The target is a DnaJ-domain-containing protein from Gloeophyllaceae.

Target sequence: MAMTFYDLLGIPKSATQDEVRLGFKKKALRTHPDKLSPDATPAERKAGETKFRNLHEAFETLSDPAKRRAYDLRLEAAARFLRTGREREFDATYAAAERLKKSAENLNAALEKMNKAKDELNMTVDNMLKSLREANPEWEARRQEALRRRESYSTQTS

Starting nanobody binder, numbered sequentially: QVQLVESGGGSVQAGGSLRLSCAASGYTSGIIVMGWFRQAPGKEREGVAALTTDYGTAYYADSVKGRFTVSLDNAKNTVYLQMNSLKPEDTALYYCAAFVSVPGGGVRINGVDYWGQGTQVTVSA

Every structure and every effect on binding described here is computed, not measured.

The first mutant carries Y59L, in the binder's CDR2, and is predicted to bind better than the starting design. Y59 lies against target helix residues L75, A78, A79 and L82, whereas leucine reaches only the alanines. Meanwhile binder A50 meets target L82, and binder T57 gains contact with target T4 and a hydrogen bond to Y71, although binder T52 leaves target L75. The smaller side chain may let its neighbours settle more closely. This mutant becomes the running best.

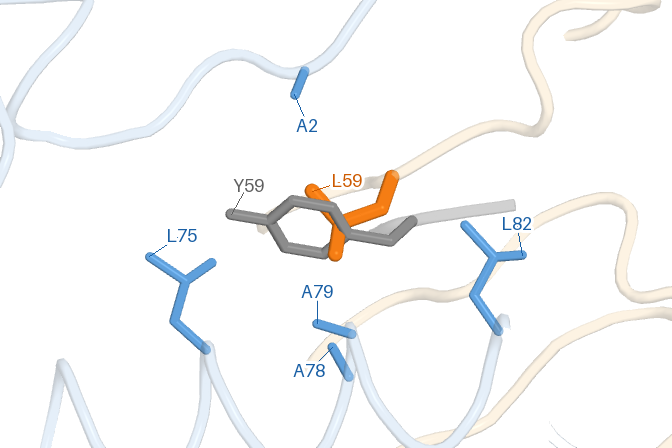
Y59L with target A2, L75, A78, A79 and L82, showing the old side chain in gray, the new one in orange and target residues in blue. The close-ups each come from a single predicted structure, whose polar contacts are dashed; some don't hold up in repeat predictions, and the text doesn't count them.

Combining I32R, A58I and I109Y makes predicted affinity fall sharply. In the running best, binder I32 rests on target R74, binder A58 grazes target M1 and A2, and binder I109 contacts target Y94 and A97, with a backbone hydrogen bond to R80. The mutant cannot be placed reliably on the target. An arginine beside target R74 could be repelled, but no single mutation can be blamed, and all are discarded.

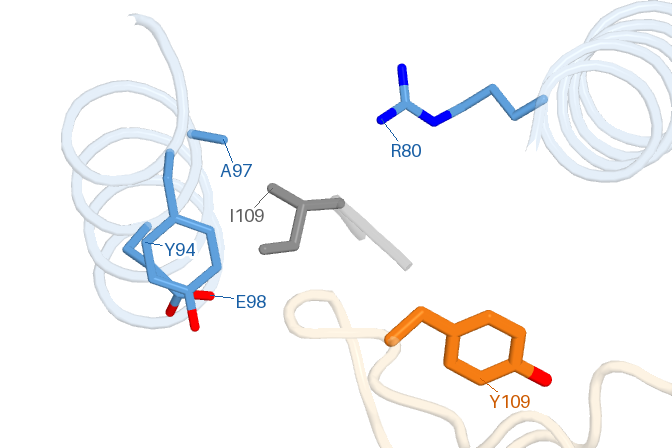
I109Y overlaid on the earlier design's pose, with target R80, Y94, A97 and E98.

With G35Y in CDR1, the binder comes out far behind in the prediction. Glycine only brushes target F81; tyrosine presses against it, and the binder shifts. Binder V33 loses target A77 and F81, and binder F37 loses target T84. New CDR3 contacts with target A77, E87 and R88 do not compensate. The glycine probably leaves room for the F81 ring, and it is retained.

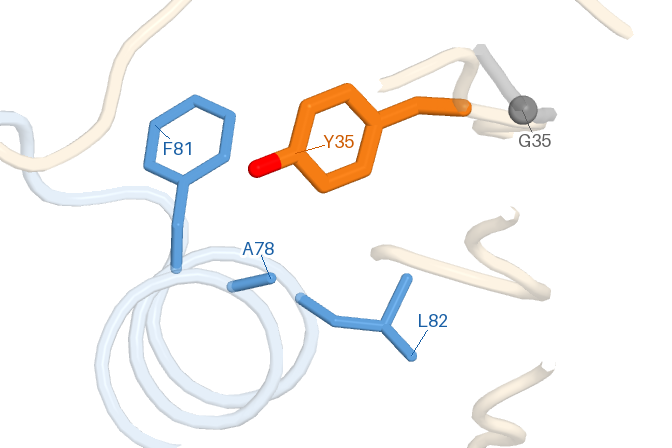
G35Y with target A78, F81 and L82, the old binder superimposed on the new pose.

The CDR2 mutant D54Y is predicted to bind much worse. Binder D54 lies against target R74 and forms a salt bridge with it, while the mutant has no dependable binding orientation. Losing the negative charge is a likely cause, though the ring's bulk may also matter. Aspartate stays.

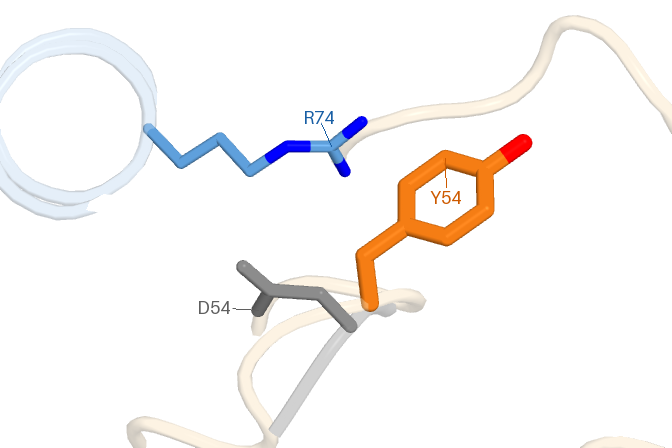
D54Y beside target R74, overlaid on the earlier design's pose.

When D54R, A97W and R108D are introduced together, predicted affinity falls steeply. Binder R54 loses the salt bridge and scarcely reaches target R74, as might be expected of like charges. In CDR3, W97 contacts target F81 as alanine does, but with far more bulk, and D108 lacks the backbone hydrogen bond to target R80. The binder moves, parting its V33, F37 and A50 from target F81, T84 and L82, respectively. Any of the mutations could contribute, and none is kept.

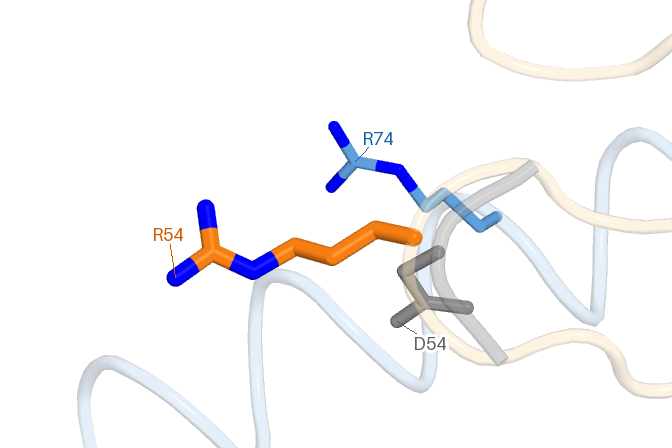
D54R beside target R74.

Y55L, in CDR2, leaves predicted affinity about where it was. Tyrosine contacts target F5, E57 and Y71; leucine keeps the aromatic partners and gives up E57, while binder L59 picks up target L75. A sizeable hydrophobic side chain appears sufficient here, without a ring or hydroxyl. The running best keeps Y55.

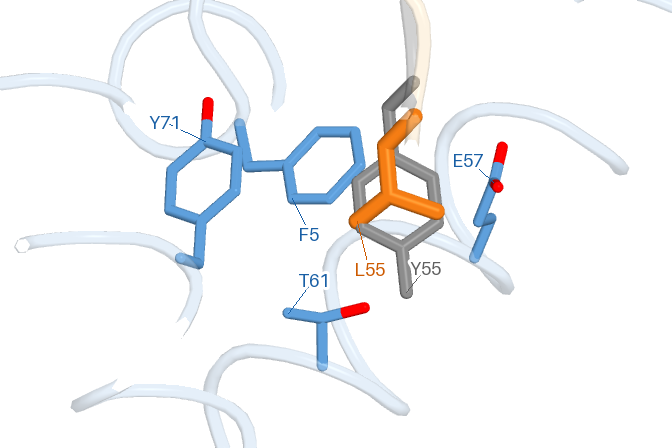
Y55L with target F5, E57, T61 and Y71.

A mutant bearing D54S, G104H and V107L comes out well behind in the prediction. No trustworthy complex emerges for it. In the running best, CDR3 residue G104 has no lasting contact with the target, and V107 only skims target R80. Removal of the salt bridge between binder D54 and target R74 is therefore the leading suspect, consistent with D54Y, although its effect is not isolated here. The mutations are dropped.

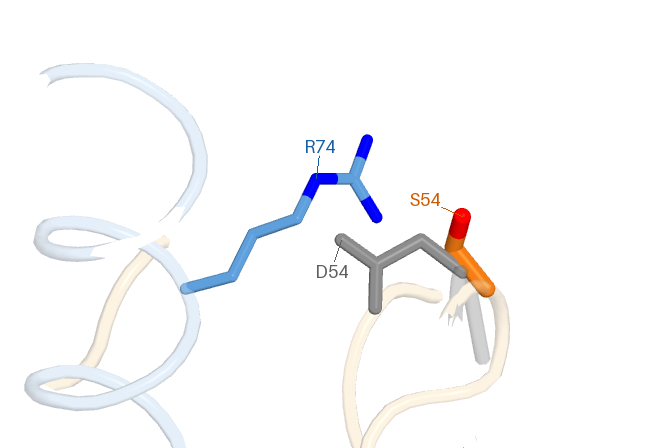
D54S overlaid on the earlier design's pose, next to target R74.

Shortening a CDR3 side chain with I109V makes no appreciable difference to predicted binding. Valine maintains neither the contacts with target Y94 and A97 nor the backbone hydrogen bond to R80, while binder L59 gains target L75. The interactions of I109 thus seem dispensable, but the running best is unchanged.

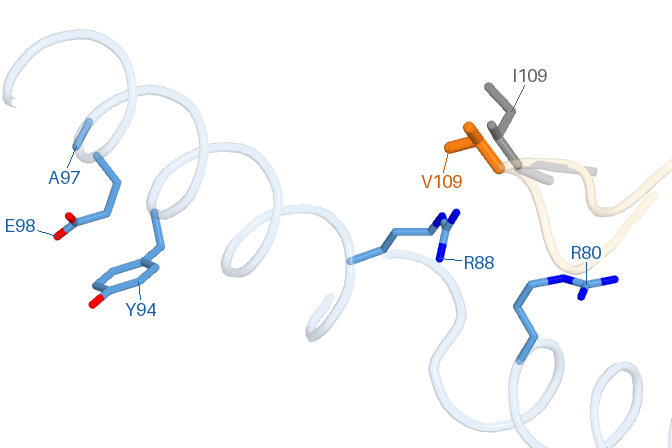
I109V with target R80, R88, Y94, A97 and E98.

The Y55Q mutant is predicted to bind worse. Like leucine, glutamine retains target F5 and Y71 and loses E57, so the difference may be that a polar amide suits this aromatic patch less well. Contacts also change elsewhere: binder R108 loses its backbone hydrogen bond to target R80 and binder V112 leaves target F81, while binder L59 and F99 gain target L75 and R80, respectively. Tyrosine is retained.

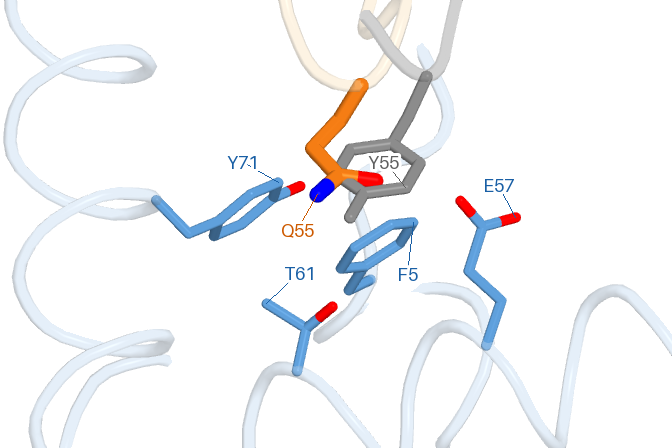
Y55Q with target F5, E57, T61 and Y71.

After A58D, in CDR2, predicted affinity falls by a wide margin. Alanine makes only glancing contact with target M1 and A2, yet the aspartate mutant has no well-defined position on the target. Such light contacts do not explain so large a loss, though a charge may be costly to accommodate near the target's nonpolar N-terminal side chains. The mutation is set aside.

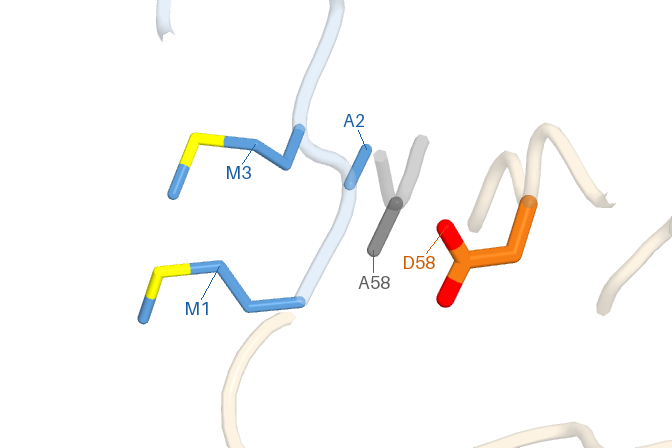
A58D with target M1, A2 and M3.

At the neighbouring position, T57S comes out ahead in the prediction. Threonine touches target T4 and hydrogen-bonds to Y71. Serine keeps that bond and lies against Y71 itself instead of T4, suggesting that removing the methyl group allows a closer fit to the ring. The gain comes despite loss of the backbone hydrogen bond between binder R108 and target R80. T57S joins Y59L in the running best.

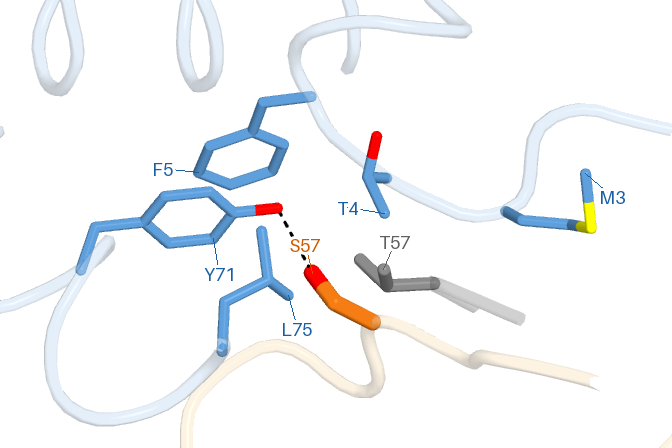
T57S with target M3, T4, F5, Y71 and L75.

The CDR3 mutant R108P is predicted to bind about as well as the new running best. Proline rests on target R80, which arginine now hardly reaches. Binder V107 and I109 gain target L73, and binder D113 forms a salt bridge with target R88. In exchange, binder V112 loses target F81 and T84, and binder A50 loses target A78. These gains and losses may cancel, and the mutation is not carried forward.

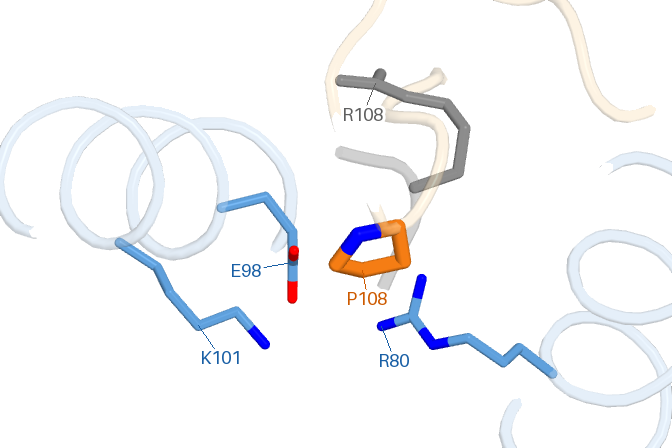
R108P with target R80, E98 and K101.

G35Y, now made in the binder carrying T57S, is predicted to bind far worse. Tyrosine again replaces a marginal contact with target F81 by a fuller one, and the binder is displaced, its V33 losing target A77, A78 and F81. The same result in both backgrounds supports the idea that this space must stay open for the target. G35 remains.

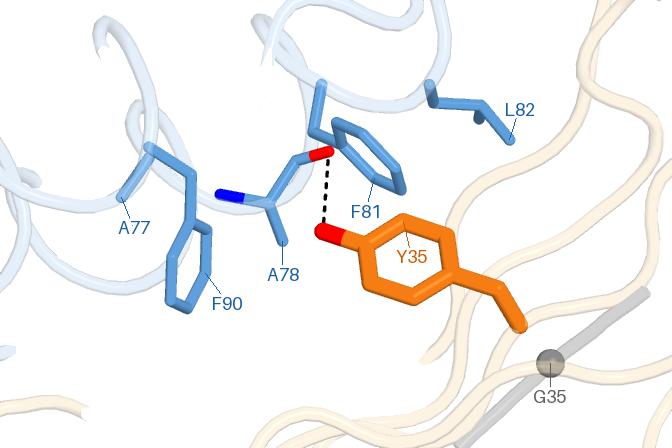
G35Y with target A77, A78, F81, L82 and F90, the old binder superimposed on the new pose.

Together, Y55G, L59Y and V102G put the binder far behind in the prediction. Its placement is too uncertain to assign new contacts. Y55G removes the side chain that covers target F5, E57 and Y71, and L59Y reverses the earlier favorable mutation at target A78 and A79. Binder V102 has no persistent target contact to lose. The CDR2 mutations seem the likelier causes, but the effects cannot be separated, and none is adopted.

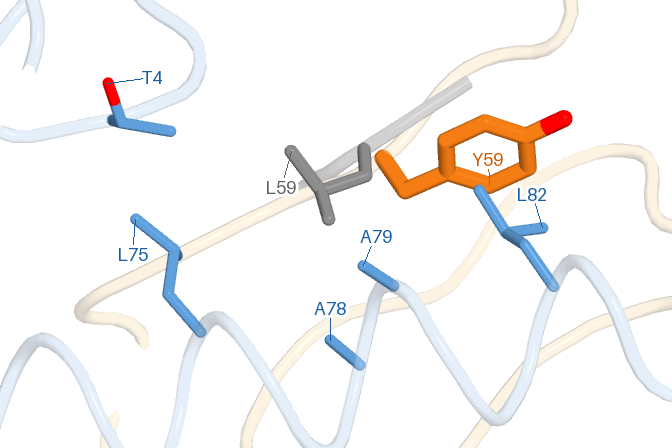
L59Y overlaid on the earlier design's pose, with target T4, L75, A78, A79 and L82.

With V33I, A58S and F99M, one in each CDR, predicted affinity rises. Binder I33 keeps valine's contacts with target A78 and F81 and trades A77 for R74. Binder M99 stays on target F81, as phenylalanine does, and also takes up A77. Binder S58 preserves the backbone-to-backbone hydrogen bond with target M3 that alanine makes in the running best. Elsewhere, binder F37 gains target L82 and binder A50 loses target A78. A larger branched side chain and a flexible methionine may fit the helix better together, but no mutation can be credited alone. All three enter the running best.

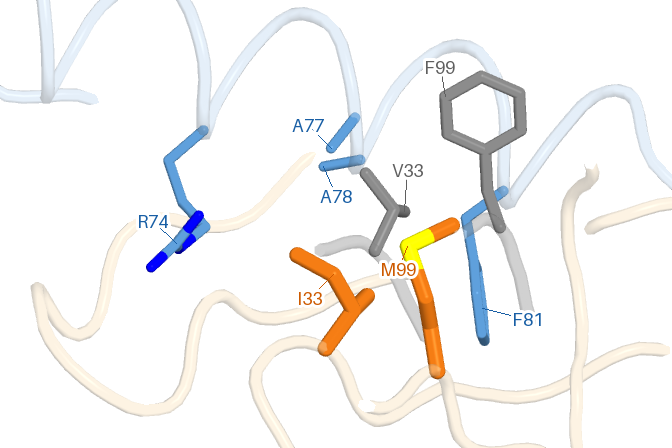
V33I and F99M with target R74, A77, A78 and F81.

V107R, in CDR3, comes out level in the prediction. Neither valine nor arginine makes a stable contact with the target, which probably explains why the added length and charge matter so little. Valine is kept.

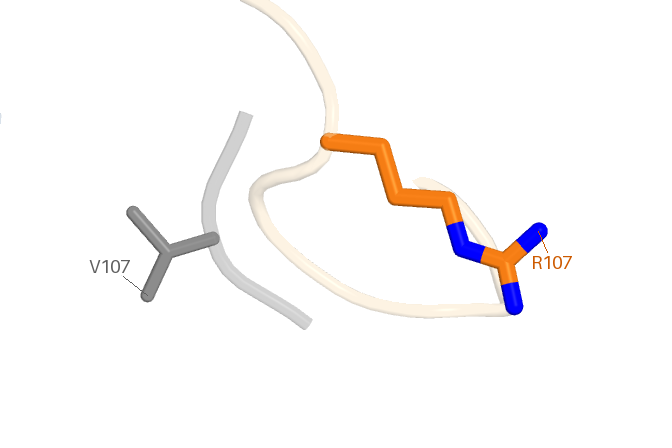
V107R, with the old binder superimposed on the new pose and no target residue near enough to draw.

The best design overall carries V33I, T57S, A58S, Y59L and F99M. It is predicted to bind far better than the starting nanobody, and its interface is modelled with confidence.

Final sequence: QVQLVESGGGSVQAGGSLRLSCAASGYTSGIIIMGWFRQAPGKEREGVAALTTDYGSSLYADSVKGRFTVSLDNAKNTVYLQMNSLKPEDTALYYCAAMVSVPGGGVRINGVDYWGQGTQVTVSA

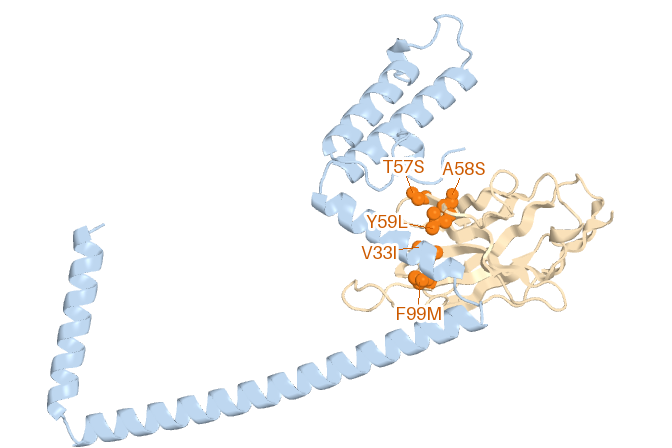
The whole final complex, with the target in pale blue, the binder in pale orange and side chains that differ from the start as orange spheres.

For this target, the predictions favor a hydrophobic surface fitted around F81 and its helical neighbours A77, A78, A79 and L82. Binder I33, F37, A50, L59, A97, M99 and V112 supply it, with leucine preferred to tyrosine at 59 and glycine apparently leaving room at 35. Target R74 is best served, among the residues tried, by binder D54, supported by I32, I33 and T52. The target's F5 and Y71 patch favors tyrosine or leucine at binder position 55 and a small hydrogen-bonding serine at 57. Alanine or serine suits binder position 58, whose backbone pairs with target M3. Binder positions 107 to 109 tolerate the single mutations tried, without predicted gain. The predictions argue against a bulky residue at 35, replacing the aspartate at 54, a polar amide at 55 and a negative charge at 58.